# Shaping a nanobody to a Streptomyces family I36 protein

How can a binder cover greasy side chains without leaving the polar groups beside them short of partners? That was the problem at this site on a Streptomyces protein of peptidase inhibitor family I36, where phenylalanine, leucine and valine lie among aspartates, serines and exposed backbone. All structures and outcomes here were computed, and none came from an experiment.

Target sequence: MRVQLATLGSAAALVLALGTASAQPASAAPAAGWDRCPNGYFCIFDGVDGNGTIAWFRSGSPDLRGQSMDNRTSSYWNRNGDQWALYDGYNYGSGCFTVHSGARANLPSRFPSLDNVFSSLQKGGCG

Starting nanobody: QVQLQESGGGLVQAGGSLRLTCALSERVSSSYILGWFRQPPGKEREFVASLRLSKGKTHYTDSVKGRFTISRDNAENTLYLQMNSLKTEDTAVYYCAAQRFSYDFREEYVDYWGQGTQVTVSS

This is the structural model for those sequences.
Amino acid sequence: MRVQLATLGSAAALVLALGTASAQPASAAPAAGWDRCPNGYFCIFDGVDGNGTIAWFRSGSPDLRGQSMDNRTSSYWNRNGDQWALYDGYNYGSGCFTVHSGARANLPSRFPSLDNVFSSLQKGGCG
Amino acid sequence: QVQLQESGGGLVQAGGSLRLTCALSERVSSSYILGWFRQPPGKEREFVASLRLSKGKTHYTDSVKGRFTISRDNAENTLYLQMNSLKTEDTAVYYCAAQRFSYDFREEYVDYWGQGTQVTVSS
């Protein structure tokens, strides 16, 4: 069981953080997982369940090598208000996959042939 | 309309090799996924291997990894399945398949099918 007390930062069984407060702002971002995706953005992750390296976008990327995410997307969450197109080629080329607003998935389990294949993406659905 | 024609099937002893060939009637765009399915006797058709044309990425069902290799000859409009270390459970009708990338590569989304070629692996 993990106890985080505003009074004590860590350590002992009971409890207690050491003097400890990291005086964190009222809302600390999660260290891992889906909630690292900011509201209003389209997010991709190189792990499942929103884990691993994250990149997020408001308009897109013609080349995911620029975000070190080329051929690495294993989960996504569209927190943007528009649908998005994910492409398996660079510069919005080749095949295209539409992600509707609010959609979230782990590619290896839901769409296994799409795991680690995307090279560009942009706001707006497949065309 | 793309037509697919398989060849290279036949009878082979366990441990042997076969190479299946699929001739496409025309070039397809790099947005296509090409692949192989198989239907064992009395069973439903199942995925074997795929080749995504945009960057050449391949995917294999677990039971064939390390034994089967999917490849293509772009100049000849031809898809291959090299099958090594064949086992009796590889006995099936093998189907060539082509799909435009808009969905996951799955039987229900395949746009064009070949007629099938029989592979029989004897013990």
């Amino acid at each position: 069981m993990r106890v985080q007390l505003a009074t004590l930062g860590s350590a002992a069984a009971l409890v207690l953080a050491l003097g400890t407060a990291s005086a964190q702002p009222a809302s600390a971002a999660p260290a891992a997982g889906w909630d690292r995706c900011p509201n209003g953005y389209f997010c991709i992750f190189d792990g499942v369940d929103g884990n691993g390296t994250i990149a997020w976008f408001r308009s897109g990327s013609p080349d995911l090598r620029g975000q070190s995410m080329d051929n690495r997307t294993s989960s996504y969450w569209n927190r943007n208000g528009d649908q998005w197109a994910l492409y398996d080629g660079y510069n919005y080329g080749s095949g295209c996959f539409t992600v509707h607003s609010g959609a979230r998935a782990n590619l290896p389990s839901r769409f296994p042939s799409l795991d680690n294949v995307f090279s560009s993406l942009q706001k707006g659905g497949c065309g | 309309q793309v037509q697919l024609q398989e060849s290279g099937g036949g009878l082979v002893q366990a441990g042997g090799s076969l190479r299946l060939t699929c001739a496409l009637s025309e070039r397809v765009s790099s947005s296509y996924i090409l692949g192989w399915f198989r239907q064992p006797p009395g069973k439903e058709r199942e995925f074997v291997a795929s080749l995504r044309l945009s960057k050449g990425k391949t995917h294999y069902t677990d039971s064939v990894k390390g034994r089967f290799t999917i490849s293509r000859d772009n100049a000849e409009n031809t898809l291959y399945l090299q099958m090594n270390s064949l086992k009796t459970e590889d006995t099936a009708v093998y189907y060539c398949a082509a799909q435009r990338f808009s969905y996951d590569f799955r039987e229900e989304y395949v746009d064009y099918w070949g007629q099938g070629t029989q592979v029989t692996v004897s013990s």

Residues are numbered sequentially along each chain, not by an antibody scheme. Each design was made from the best one so far, called the reference, and compared with it.

## 1. R52L and D104E

In comparison to the starting nanobody, the binder carrying R52L and D104E showed a large gain in predicted affinity. In CDR2, Arg52 had formed a salt bridge with target Asp88 and a hydrogen bond to the Ser113 backbone. Leucine gave up both, keeping only the contact with target Val117, a natural nonpolar partner. In CDR3, Glu104 preserved the aspartate's contact with target Phe111 and hydrogen bonds to Ser113, and also reached Pro112.

Nearby, binder Lys55 lost its salt bridge to target Asp70 but settled against Asn71 and Asp88. This comparison alone could not divide the credit between the mutations, and both were carried forward.

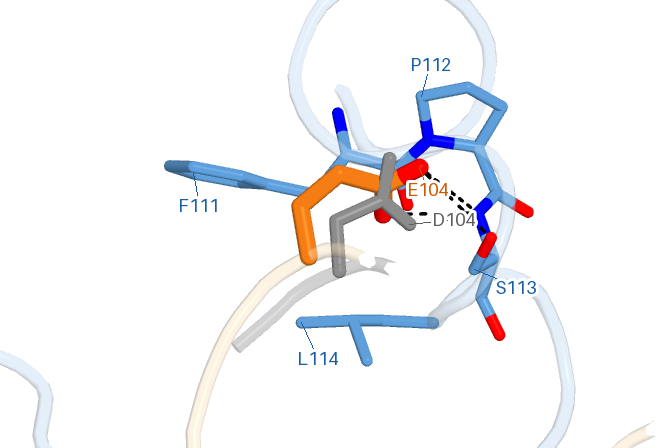
D104E beside target Phe111, Pro112, Ser113 and Leu114, with the old side chain gray, the new one orange and the target's residues blue. These views use one predicted model apiece and draw its polar contacts as dashes; the description keeps to bonds found in a majority of the models.

## 2. Y103N

Against the target, Y103N made for a better binder in the prediction. The CDR3 tyrosine had rested against target Phe97 and Phe111, whereas asparagine only grazed those rings and Leu114. The contacts do not explain why losing aromatic packing helped, though a smaller residue may have let the loop sit more comfortably. Asn103 joined the reference.

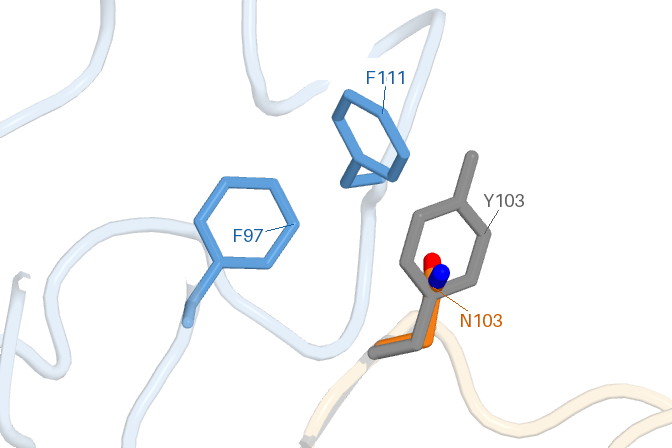
Y103N beside target Phe97 and Phe111.

## 3. F101Y

Against the reference, F101Y was predicted to leave the nanobody a poorer binder. Phe101 of CDR3 lay against target Asp88, Gly95, Cys96, Leu114, Val117 and Phe118. Tyrosine lost the contacts with Val117 and Phe118, although binder Lys57 gained a hydrogen bond to the target's Pro112 backbone. The added hydroxyl probably suited this largely nonpolar pocket poorly, and phenylalanine stayed.

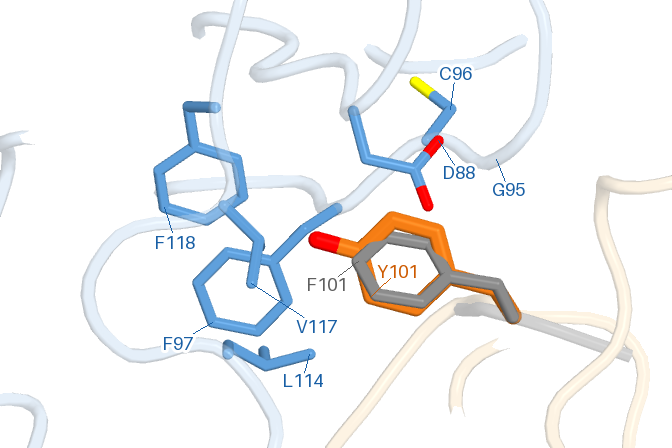
F101Y among target Asp88, Gly95, Cys96, Phe97, Leu114, Val117 and Phe118.

## 4. K57L and N103V

Under K57L and N103V, computed affinity went down sharply. Lys57 in CDR2 had donated a hydrogen bond to the backbone of target Asp115; leucine, which has no side-chain donor, merely brushed Asn116 and Val117. Val103 kept only a faint contact with target Leu114, and binder Arg106 lost its bond to the Arg110 backbone. The pair seems to have sacrificed hydrogen bonds for little packing, but neither mutation could be blamed alone. Both were dropped.

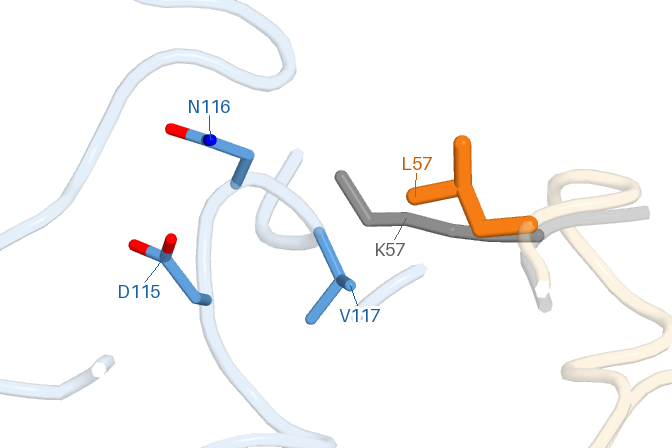
K57L beside target Asp115, Asn116 and Val117.

## 5. E104D

The binder carrying E104D showed essentially no change in predicted affinity. Aspartate retained the hydrogen bonds to target Ser113 and the contacts with Phe111 and Pro112. It lost some packing against Ser113, while the backbone of binder Phe105 gained a bond to that serine.

Either acid therefore appeared to serve. This reversal also suggests that R52L supplied most of the gain in design 1, although position 103 had changed in between. The reference kept Glu104.

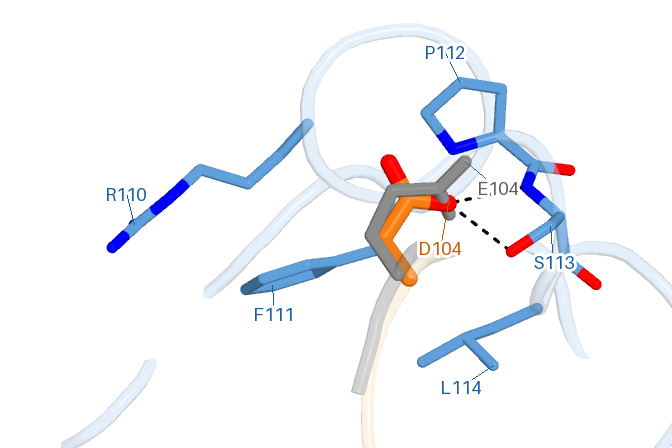
E104D beside target Arg110, Phe111, Pro112, Ser113 and Leu114.

## 6. S30T

S30T made for a binder of about the same modelled strength. Serine and threonine at this CDR1 position both made only glancing contact with target Ser94, so the extra methyl group apparently had little to gain or disturb. Ser30 remained.

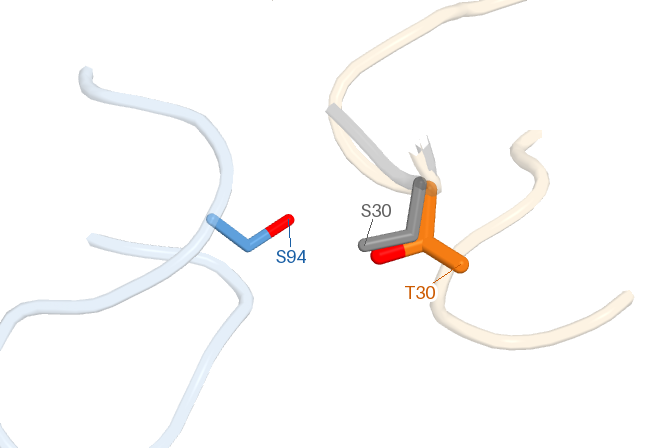
S30T beside target Ser94.

## 7. L52V and F101N

Together, L52V and F101N were predicted to leave a far poorer binder. The complex could not be modelled reliably, so the new contacts are unknown. Valine shortened the side chain that had met target Val117, and asparagine put a small polar amide where a ring had met Leu114, Val117 and Phe118. Either could have weakened the nonpolar center of the interface, and neither was kept.

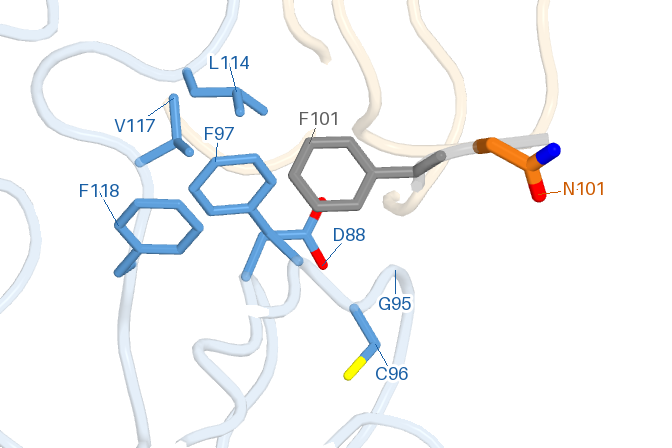
F101N with target Asp88, Gly95, Cys96, Phe97, Leu114, Val117 and Phe118.

## 8. F105Y

Under F105Y, predicted affinity fell steeply. Tyrosine pressed against target Ser113, which the CDR3 phenylalanine had only skimmed. Elsewhere, however, packing was lost between binder Ser31 and target Ser94, binder Lys55 and target Asn71, and binder Glu104 and target Pro112. Making room for the hydroxyl may have shifted the whole nanobody, so a local gain must be weighed against the rest of the interface. Phe105 stayed.

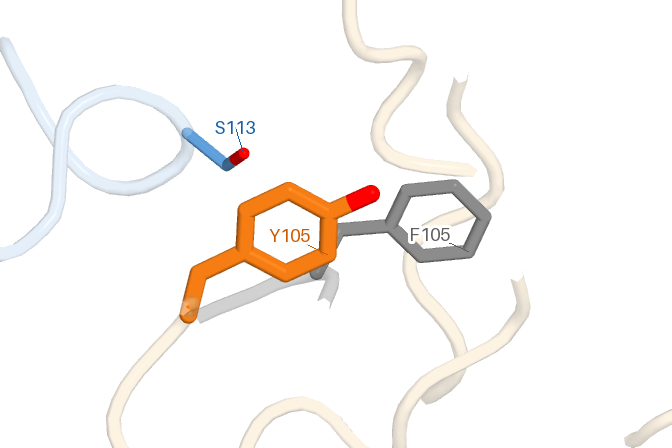
F105Y beside target Ser113.

## 9. S54Y

In comparison to the reference, the binder carrying S54Y showed a loss of computed affinity. Ser54 in CDR2 had hydrogen-bonded to target Asp88. Tyrosine replaced that bond with packing against Asp88, Gly89 and Ser94, while binder Lys55 gained a bond to the Val117 backbone and lost its packing against Asn71. A short hydroxyl donor probably served the carboxylate better than a ring did, and serine was retained.

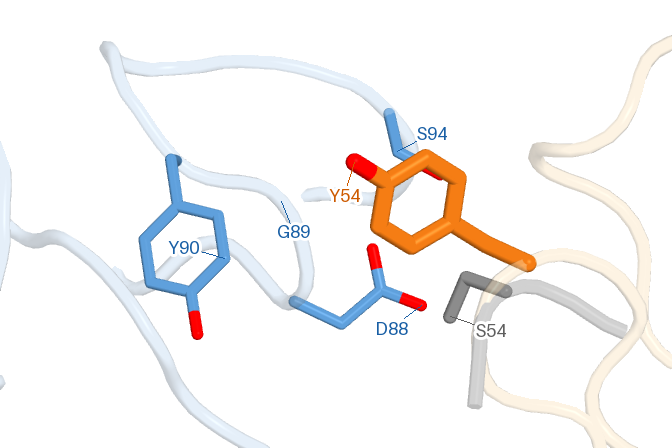
S54Y beside target Asp88, Gly89, Tyr90 and Ser94.

## 10. L52W

Against the target, L52W made for a much worse binder in the prediction, with no trustworthy placement of the nanobody. Leucine had fitted against target Val117. The broad, rigid indole may have been too bulky for a space that had also accommodated a flexible arginine, though no contacts were available to confirm this. Leu52 stayed.

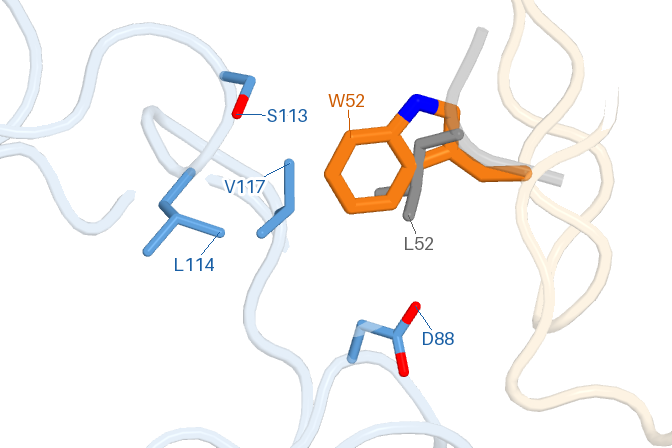
L52W with target Asp88, Ser113, Leu114 and Val117.

## 11. F101K

F101K was predicted to leave the nanobody a far poorer binder, and its position on the target was uncertain. Lysine might seem a partner for target Asp88, but the phenylalanine it replaced also touched Leu114, Val117 and Phe118. Burying a charge among those residues would be costly, which plausibly accounts for the result. The mutation was discarded.

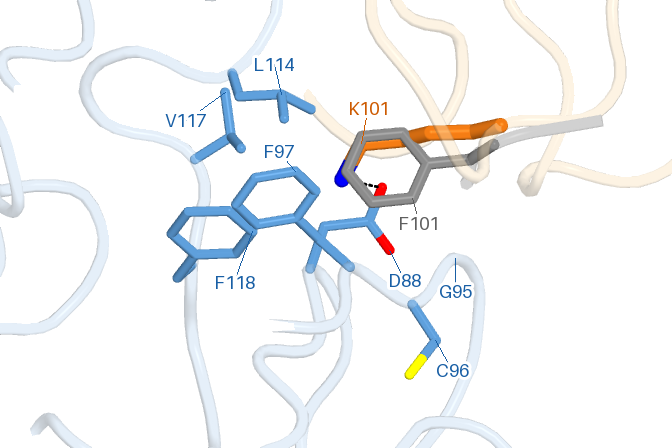
F101K with target Asp88, Gly95, Cys96, Phe97, Leu114, Val117 and Phe118.

## 12. R106Q

Under R106Q, modelled affinity held about steady. Arg106 in CDR3 had hydrogen-bonded to the backbone of target Arg110, while glutamine found no lasting partner. The bond was apparently worth little, perhaps because water could replace it. The reference kept arginine.

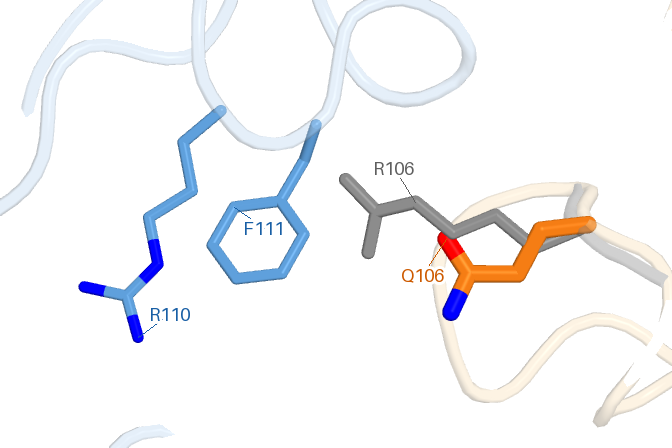
R106Q beside target Arg110 and Phe111.

## 13. F101M

The binder carrying F101M showed a gain in predicted affinity over the reference. Methionine kept the contacts with target Asp88, Gly95 and Leu114, gave up those with Val117 and Phe118, and formed a backbone-to-backbone hydrogen bond with Cys96. Binder Lys57 also bonded to the target's Pro112 backbone.

Tyrosine had lost the same contacts and gained the same Lys57 bond, yet fared worse, so those changes cannot explain the difference. More likely, a flexible nonpolar side chain occupied the pocket while letting the main chain pair with the target's strand. Met101 was carried forward.

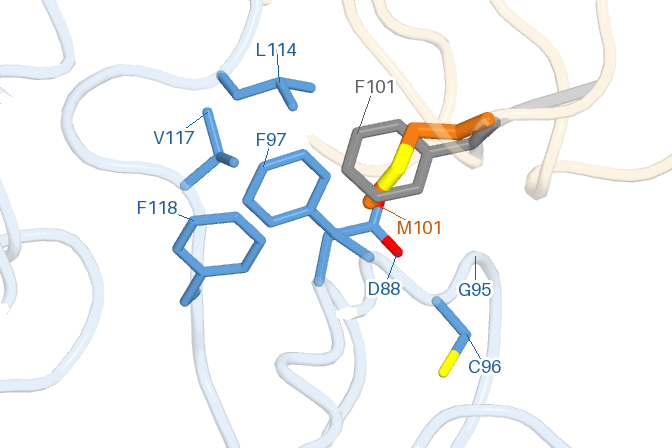
F101M among target Asp88, Gly95, Cys96, Phe97, Leu114, Val117 and Phe118.

## 14. S50E

S50E made for a much worse predicted binder, for which no dependable complex emerged. Ser50 in CDR2 had hydrogen-bonded to target Ser113, as had binder Glu104. A longer, charged side chain may have crowded this spot or brought like charges too close. Serine stayed.

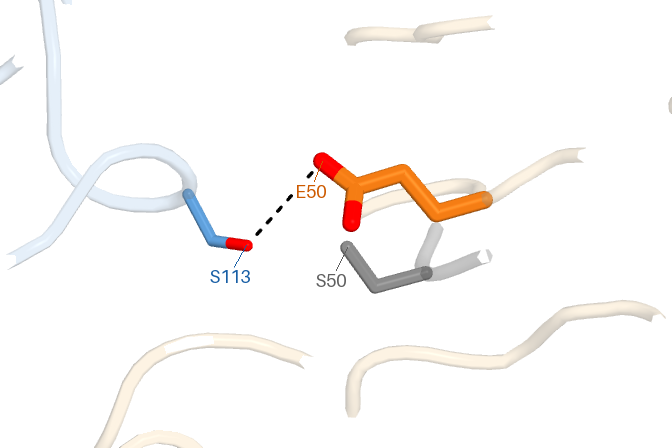
S50E with target Ser113.

## 15. N103R

Against the reference, N103R was predicted to leave a poorer binder. Arginine lightly touched target Phe97 and Leu114, as asparagine had, but lost the faint contact with Phe111. So small a contact change explains little. Since tyrosine had also done worse than asparagine, the position may disfavor large side chains. Asn103 was retained.

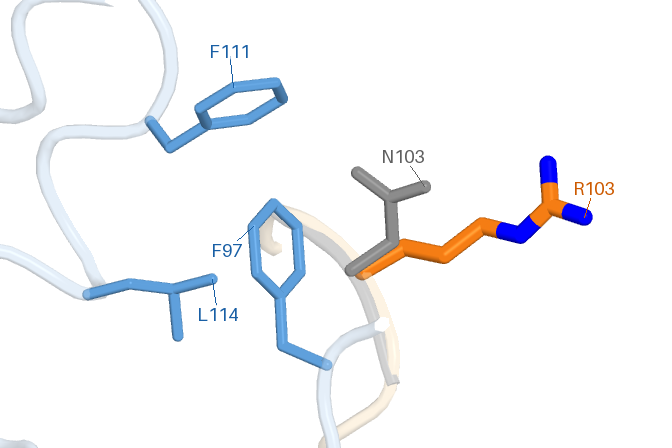
N103R beside target Phe97, Phe111 and Leu114.

## 16. R106K

Under R106K, computed affinity stayed about the same. Lysine preserved the positive charge but lost the bond to the backbone of target Arg110 and made no stable contact. Together with R106Q, this suggested that neither the bond nor the charge mattered much. Arg106 remained.

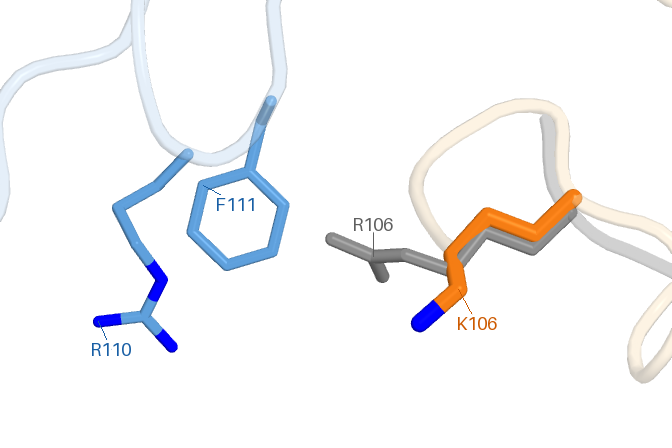
R106K beside target Arg110 and Phe111.

## 17. S102P and E104D

The binder carrying S102P and E104D showed a large loss of predicted affinity. Pro102 in CDR3, like serine, only brushed target Cys96 and Phe97, and Asp104 kept the hydrogen bonds to Ser113. However, binder Met101 lost its backbone bond to Cys96, binder Arg106 came near the like charge of target Arg110, and binder Ser31 and Lys55 lost packing.

E104D alone had been neutral, albeit before Met101 arrived, so proline was the likelier cause. Its ring restricts the backbone and may have distorted the loop. Neither mutation was kept.

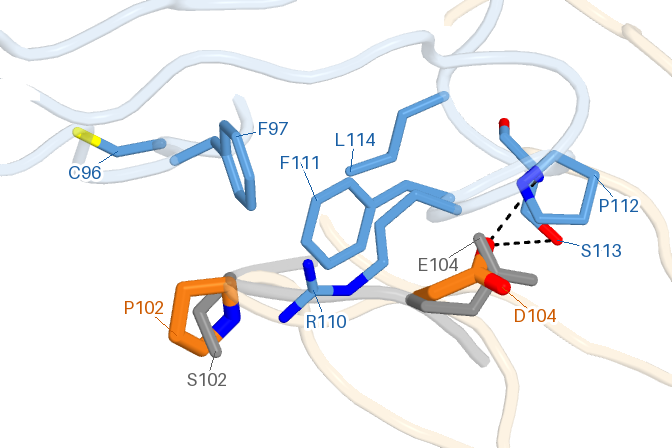
S102P and E104D beside target Cys96, Phe97, Arg110, Phe111, Pro112, Ser113 and Leu114.

## What the predictions favor

The best nanobody was design 13, carrying R52L, F101M, Y103N and D104E. It was predicted to bind far better than the start, through a confidently modelled interface.

Final sequence: QVQLQESGGGLVQAGGSLRLTCALSERVSSSYILGWFRQPPGKEREFVASLLLSKGKTHYTDSVKGRFTISRDNAENTLYLQMNSLKTEDTAVYYCAAQRMSNEFREEYVDYWGQGTQVTVSS

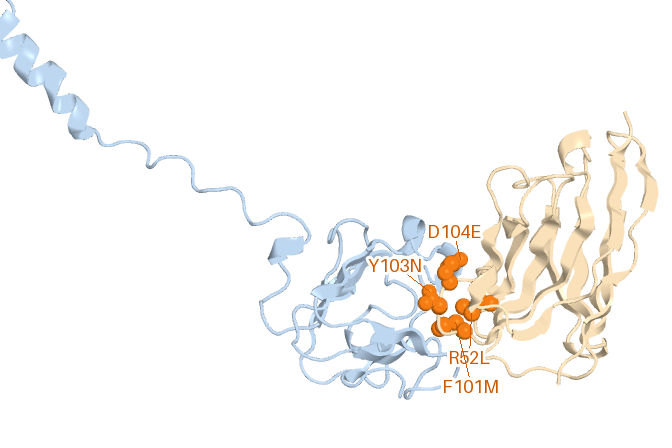
The final complex, with the target pale blue, the binder pale orange and the side chains that differ from the start as orange spheres.

The predictions favor moderately sized nonpolar side chains at the center: leucine at binder position 52 against target Val117, and methionine at 101 against Leu114, its backbone paired with Cys96. Around them they favor hydrogen-bonding groups, with Ser50 and either acid at 104 facing target Ser113, and Ser54 facing Asp88. Binder Lys55 (bonded to target Asn71, Ser119 and the Asp88 backbone) and Lys57 (bonded to the Pro112 and Asp115 backbone) completed this rim, though neither was tested alone. Asparagine was the best residue tried at 103, while 30 and 106 tolerated the changes made.

The predictions argue against polar or charged side chains at 101, large ones at 54 and 103, tryptophan at 52, glutamate at 50, tyrosine at 105 and probably proline at 102.